# Nanobody designs against a HicB-like antitoxin

The target is a HicB-like antitoxin domain-containing protein from Rhodospirillales.

Target sequence: MAARYYPAILEKSSTGFGVHFPDLDGCTSAGETMEQAAANAEEALALHLSGMRKDGDRIPEPTPLDQVRADPDVTEAARILVRADLPAGRCAST

Starting nanobody, numbered sequentially along the chain: QVQLVESGGGLVQPGRSLRLSCAASGYISRSNGMAWYRQAPGKQRELVASIYHGGVALYADSVKGRFTISRDNGKNTVYLQMNSLKPEDTAVYYCNVVRTNYWGQGTQVTVSS

Structure prediction before any mutation:
Amino acid sequence: MAARYYPAILEKSSTGFGVHFPDLDGCTSAGETMEQAAANAEEALALHLSGMRKDGDRIPEPTPLDQVRADPDVTEAARILVRADLPAGRCAST
Amino acid sequence: QVQLVESGGGLVQPGRSLRLSCAASGYISRSNGMAWYRQAPGKQRELVASIYHGGVALYADSVKGRFTISRDNGKNTVYLQMNSLKPEDTAVYYCNVVRTNYWGQGTQVTVSS
Repeated sequence: MAARYYPAILEKSSTGFGVHFPDLDGCTSAGETMEQAAANAEEALALHLSGMRKDGDRIPEPTPLDQVRADPDVTEAARILVRADLPAGRCAST
Repeated sequence: QVQLVESGGGLVQPGRSLRLSCAASGYISRSNGMAWYRQAPGKQRELVASIYHGGVALYADSVKGRFTISRDNGKNTVYLQMNSLKPEDTAVYYCNVVRTNYWGQGTQVTVSS
């Protein structure tokens, strides 16, 4: 297993926090608190990457957190790094 | 490819209820959030509700306590239960896979006395 850290964006809403991953379209989560949202984001990331591997999709490399571009339509509450454990892999690239 | 089809819209009197459905053709991952947006004439499209892995739901202030988003087993159908409808809820309602460009065609909801 090799650890990778994907940037995630937390967005405040009236009833909690939403989370999305700039490198992974459609990978999202939410929580009532920032801590719950972060924990749920870890589960969502693991599921998303597992599904991509099963489908044979190329897994994107994480964008460095300091290079993530702001989306003017998103009011960011925080940026975090979320850990994913990926198989060291066979000879194929990741 | 994911295609989304909304249904359940209609004309109702204020105070009544409607239940919208969004059926997805194709695979929807548990890592995908699902959302309802709406757009009234002359207004920008706005997020109404969204639901994520683990059943966590987020709501706009204008619908909190009146609308409930839910998702069935198999995660291919998403619902919006709309109670205590008001004329201000009149709009076309769209289903979306959050942070993707997969959108339904919309279903009209009209609340009028």

All structures and binding changes here are computed predictions, not measurements.

## Design 1

With histidine in place of the nanobody's Ser31 and tryptophan in place of its Leu58, the predicted complex seems far more loosely bound. In the parent sequence, Ser31 in CDR1 hydrogen-bonds to target Thr28 and His48, while Leu58 in CDR2 rests against target Gly16 and Ala30. The variant has no reliable placement, so its contacts cannot explain the loss.

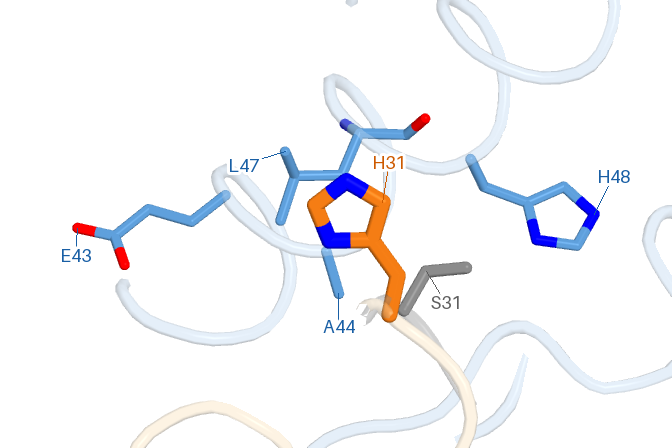
Histidine (orange) in place of Ser31 (gray), overlaid on the parent pose near target Ala44, Leu47 and His48 (blue). These views use one predicted model apiece and draw its polar contacts as dashes; the discussion ignores those that don't recur across predictions.

## Design 2

Predicted binding with serine in place of Asn32 and tyrosine in place of Leu58 is severely impaired. Ser32 keeps the hydrogen bond to the backbone of target Gly26, and Tyr58 trades target Gly16 for Thr15. Binder Ser31 loses its backbone bond to target Thr28, which may outweigh new contacts with the target's helix.

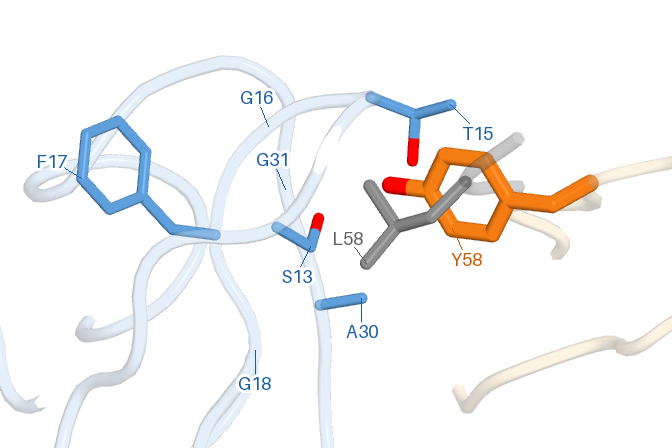
Tyrosine in place of Leu58, near target Thr15, Gly16 and Ala30.

## Design 3

The model suggests that arginine in place of Tyr52 and serine in place of Tyr59 greatly loosen binding. The parent's Tyr52 lies along the target strand from Thr28 to Ala30, and its Tyr59 backbone bonds to target Ser14 and Thr15. No dependable pose emerges; a flexible, charged arginine may be a poor substitute for a flat ring on that strand.

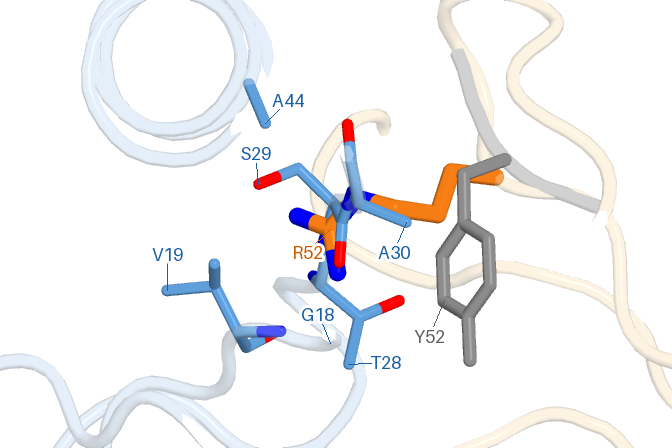
Arginine in place of Tyr52, overlaid on the parent pose near target Thr28, Ser29 and Ala30.

## Design 4

With threonine in place of Tyr59 and tyrosine in place of Arg99, the modeled complex seems much more loosely bound, and its geometry is uncertain. The parent's Arg99, in CDR3, hydrogen-bonds to target His20 and forms a salt bridge with target Asp71. A neutral tyrosine cannot supply that charge pairing.

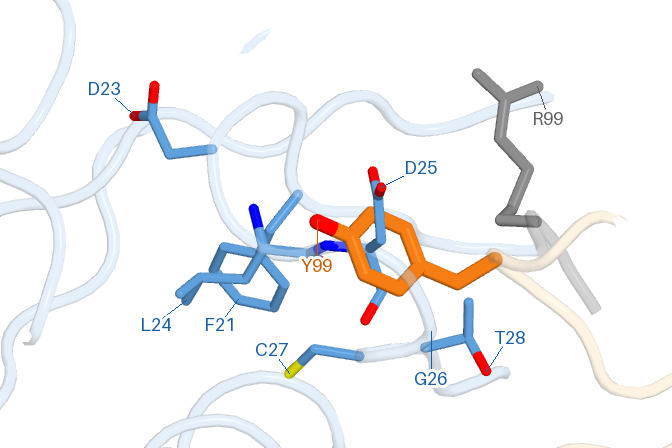
Tyrosine in place of Arg99, overlaid on the parent pose near target Asp25, Gly26 and Thr28.

## Design 5

Computed binding with leucine in place of Val56 and serine in place of Val98 is badly impaired. In the parent, Val56 touches target Ala30 and Gly31, and Val98 touches target Thr28. One replacement adds bulk and the other adds polarity, but without a trustworthy pose the cause stays open.

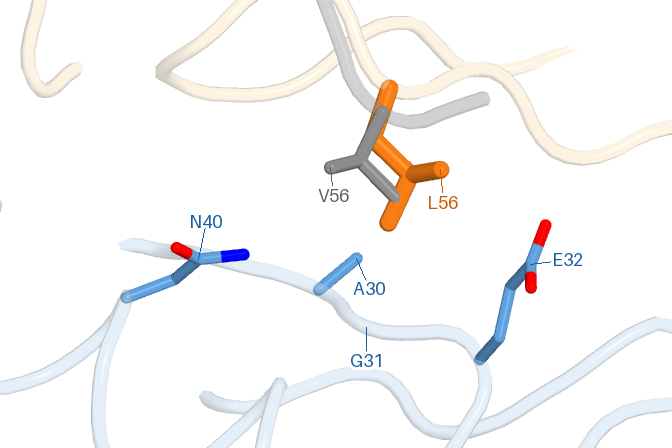
Leucine in place of Val56, near target Ala30 and Gly31.

## Design 6

The model suggests that glutamine in place of both Ser31 and Leu58 loosens binding substantially. Gln31 holds no lasting contact with the target. Gln58 gains a hydrogen bond to the backbone of target Phe17 but leaves Gly16 and Ala30, and binder Tyr59 loses its bond to target Ser14. The new polar contact apparently cannot offset these losses.

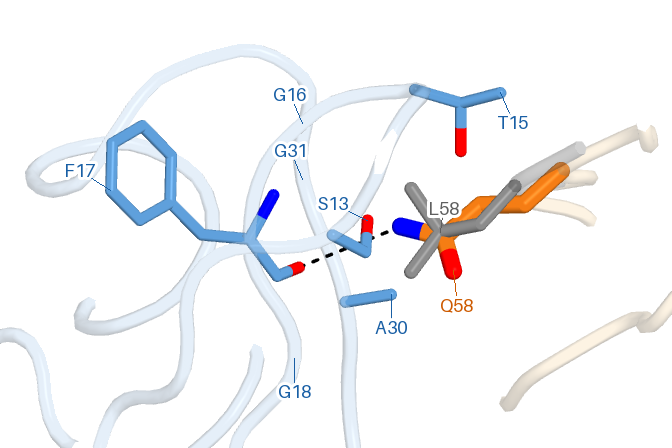
Glutamine in place of Leu58, near target Thr15, Gly16, Phe17 and Ala30.

## Design 7

With tyrosine in place of Ser31 and leucine in place of Tyr52, the predicted complex seems far less tightly bound. The pair removes a hydroxyl that bonds to target His48 and the ring covering target Thr28 to Ala30. The model cannot settle on a pose, and either replacement could be responsible.

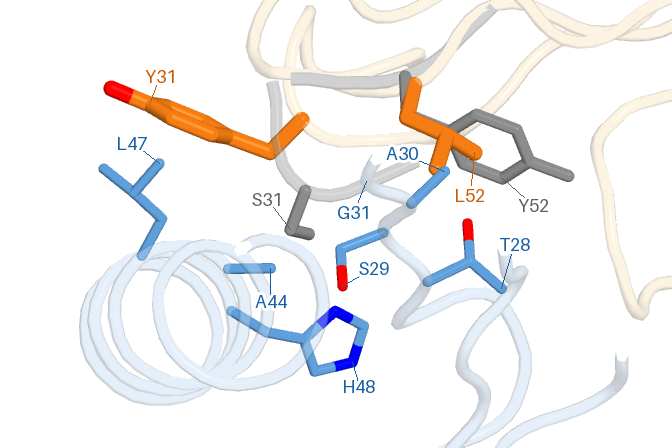
Tyrosine in place of Ser31 and leucine in place of Tyr52, overlaid on the parent pose near target Thr28, Ala30 and His48.

## Design 8

Predicted binding with glutamine in place of Val56 and histidine in place of Ala57 is strongly impaired. Gln56 keeps target Ala30 but loses Gly31, while His57, like alanine, only grazes target Thr15. Binder Arg30 and Lys64 also lose contacts. Together with design 5, this hints that a compact side chain suits position 56.

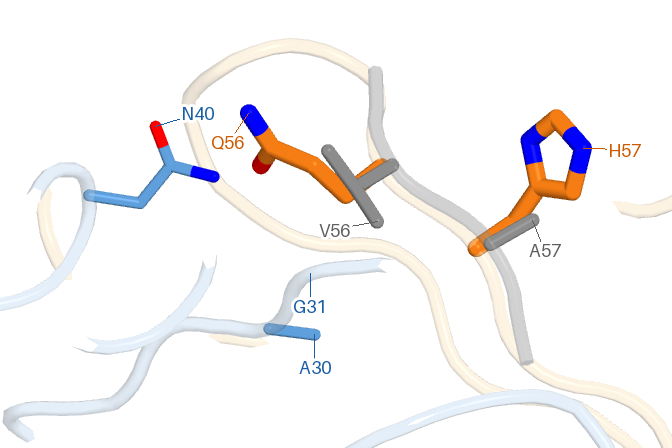
Glutamine in place of Val56 and histidine in place of Ala57, with target Ala30, Gly31 and Asn40.

## Design 9

The model suggests that threonine in place of Ser31 and arginine in place of Leu58 greatly loosen binding, leaving no credible pose. Threonine retains a hydroxyl but adds a methyl group, while arginine brings charge to the small, uncharged patch at target Gly16 and Ala30. Their effects cannot be separated.

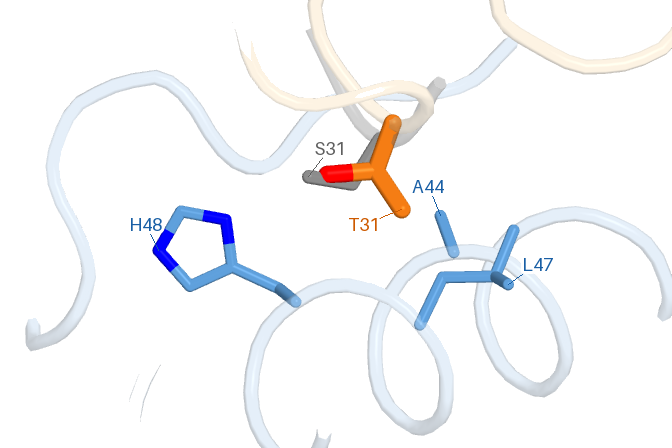
Threonine in place of Ser31, overlaid on the parent pose near target Ala44, Leu47 and His48.

## Design 10

With aspartate in place of Gly33 and glutamate in place of Arg99, the computed complex seems far more loosely bound and has no well-defined arrangement. Aspartate adds a side chain where the parent's backbone bonds to target Thr28. Glutamate reverses the charge facing target Asp71, plausibly turning attraction into repulsion.

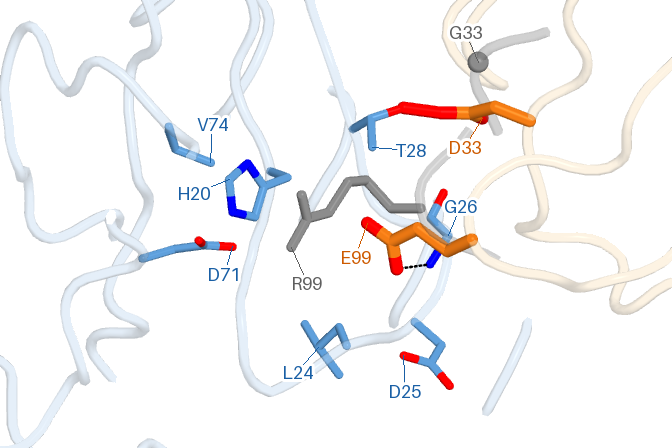
Aspartate in place of Gly33 and glutamate in place of Arg99, near target His20, Thr28 and Asp71.

## Design 11

Predicted binding with phenylalanine in place of Ser31 and proline in place of Val98 is improved. Phe31 gives up serine's hydrogen bonds and lies against target Gly26 and His48, while Pro98 only skims target Gly26 and Thr28. Elsewhere in CDR1, Tyr27 reaches target Asp55, and Arg30 moves from target Leu47 to His48 and Gly51.

This wider grip on the helix may compensate for hydrogen bonds lost by binder Asn32 and Gly33, though neither replacement can be credited alone. Both carry forward in the new parent sequence.

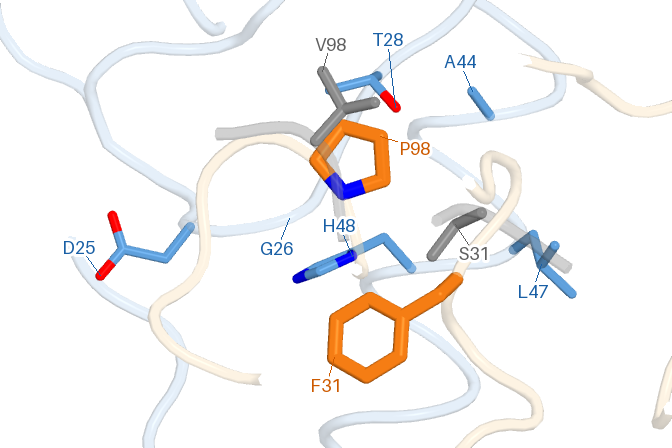
Phenylalanine in place of Ser31 and proline in place of Val98, near target Gly26, Thr28 and His48.

## Design 12

The model suggests that leucine in place of Phe31 and aspartate in place of Thr100 sharply loosen binding. Leucine lacks the flat face that meets target Gly26 and His48, and aspartate puts negative charge at a position bordering target Asp25. Either could matter, but the pose is too uncertain to tell.

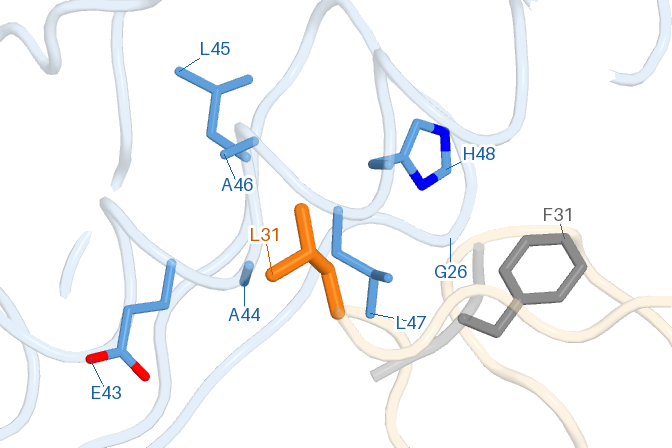
Leucine in place of Phe31, overlaid on the parent pose near target Gly26, Leu47 and His48.

## Design 13

With arginine in place of Tyr27 and tyrosine in place of Phe31, the predicted complex seems more tightly bound. Arg27 still touches target Asp55, and Tyr31 still meets target Gly26 and His48, so the contacts do not explain the gain. Positive charge near target Asp55 and Asp57 may help. Tyr31 also appears in design 7, so it evidently depends on its sequence context. Both replacements join Pro98 in the parent sequence.

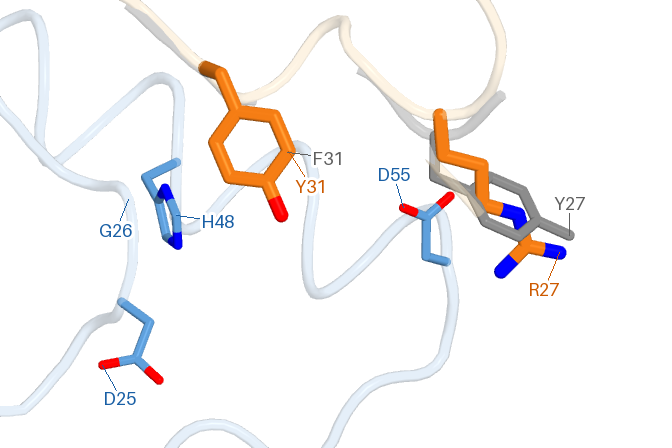
Arginine in place of Tyr27 and tyrosine in place of Phe31, near target Gly26, His48 and Asp55.

## Design 14

Computed binding with tyrosine in place of Arg30 and tyrosine in place of Pro98 is impaired. In the current parent, Arg30 lies along target His48, Gly51 and Met52 and forms salt bridges with Asp55 and Asp57. Tyr30 keeps the helix contacts and hydrogen-bonds to target Asp57, but cannot pair charges. That loss may outweigh new links from Tyr98 to target Glu11 and from binder Arg27 to target Asp57.

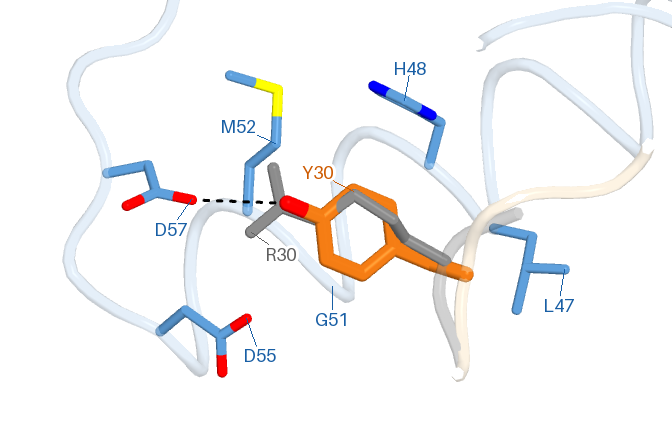
Tyrosine in place of Arg30, near target His48, Met52, Asp55 and Asp57.

## Design 15

The model suggests that tyrosine in place of Arg27 and isoleucine in place of Pro98 greatly loosen binding. Tyr27 only brushes target Asp55, while Ile98 makes fuller contact with target Thr28 than proline does. Binder Leu58 leaves target Gly16 and Ala30, and binder Tyr59 loses its bond to target Thr15, suggesting that the disturbance spreads to CDR2.

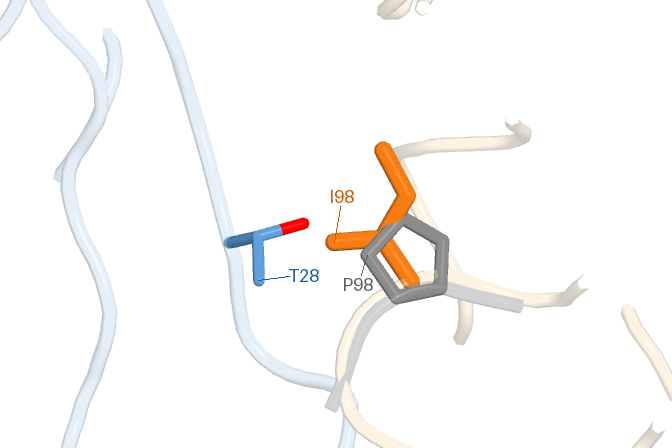
Isoleucine in place of Pro98, beside target Thr28.

## Design 16

With alanine in place of Ser29 and methionine in place of Asn32, the modeled complex seems much more loosely bound. Ala29 loses a marginal contact with target Leu47. The parent's Asn32 hydrogen-bonds to the backbone of target Thr28; Met32 drops that bond and turns to target Gly26 and His48. Binder Arg30 also leaves target His48 and Gly51, so a displaced CDR1 may explain the decline.

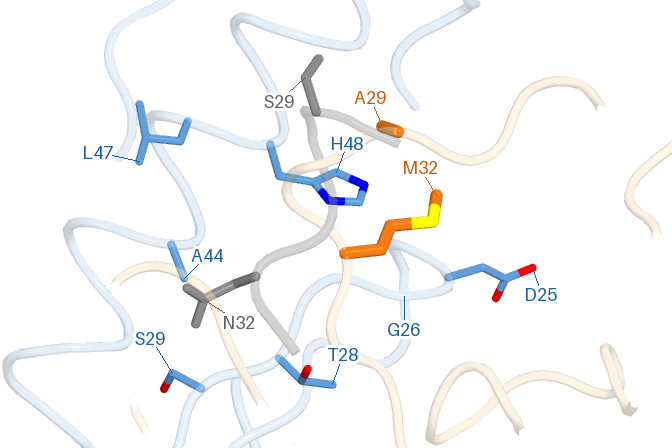
Alanine in place of Ser29 and methionine in place of Asn32, near target Gly26, Thr28 and His48.

## Design 17

Predicted binding with tyrosine in place of Leu58 and alanine in place of Pro98 is severely impaired. Ala98 remains at the fringe of the interface. Tyr58 bonds to the backbone of target Ala30 but leaves Gly16, while binder Val56 loses target Ala30 and Gly31, and binder Tyr59 loses its bond to target Ser14. The larger ring may unseat CDR2 despite new polar contacts in CDR1.

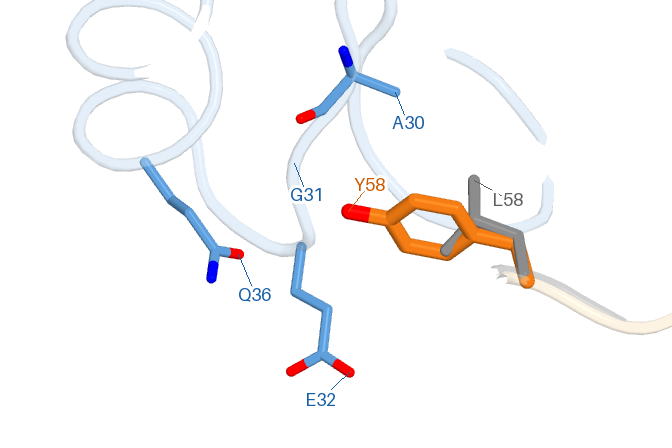
Tyrosine in place of Leu58, with the parent overlaid on the new pose near target Ala30, Gly31 and Glu32.

## Design 18

The model suggests that arginine in place of Tyr31 and glycine in place of Arg99 drastically loosen binding, with no reliable pose. The pair removes the ring against target Gly26 and His48, along with the side chain that now forms a salt bridge with target Glu11 and a hydrogen bond with His20. Both losses plausibly contribute.

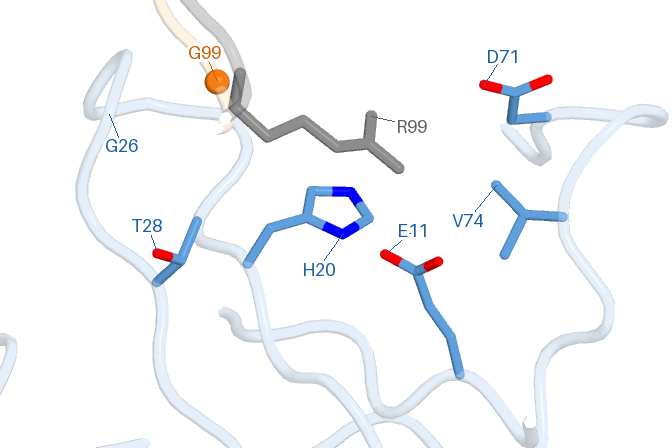
Glycine in place of Arg99, overlaid on the parent pose near target Glu11, His20 and Thr28.

## What the predictions favor

The best design overall is design 13, which carries Arg27, Tyr31 and Pro98. It is predicted to bind more tightly than the starting nanobody, with a confidently modeled interface.

Final sequence: QVQLVESGGGLVQPGRSLRLSCAASGRISRYNGMAWYRQAPGKQRELVASIYHGGVALYADSVKGRFTISRDNGKNTVYLQMNSLKPEDTAVYYCNVPRTNYWGQGTQVTVSS

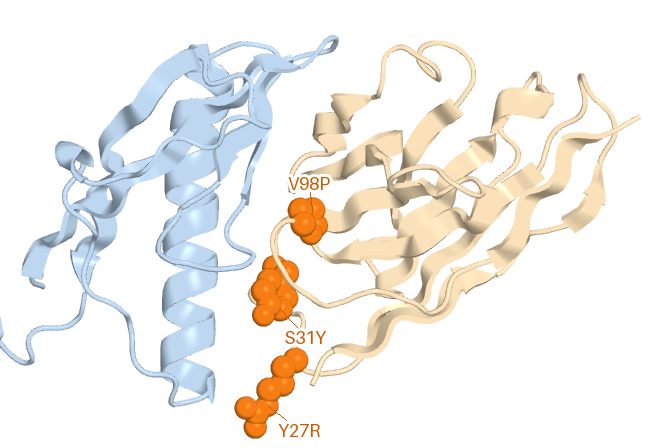
The final complex, with the target pale blue, the nanobody pale orange and the side chains that differ from the start as orange spheres.

Because every design changes two residues, preferences at single positions are inferences. In CDR1, the predictions favor arginines at 27 and 30 facing the target's acidic Asp55 and Asp57. They favor tyrosine or phenylalanine at 31 against target Gly26 and His48, seen to help only with Tyr52 and Pro98 present, and Asn32 bonding to the target backbone.

In CDR2, they favor the Tyr52 ring along target Thr28 to Ala30, with the modest hydrophobic side chains of Val56 and Leu58 around target Ala30. Binder Tyr59, Asp61 and Lys64 hold the target loop at Ser14 and Thr15. In CDR3, they favor Arg99 for its charge and hydrogen bonding near target Glu11 and His20, preceded by proline, which makes little contact and may instead shape the loop.

The predictions argue against larger or more polar residues at 56 and 58, removing the positive charge at 30 or 99, and adding acidic residues at 33 or 100. They also disfavor gaining a local hydrogen bond at the cost of CDR2's existing contacts.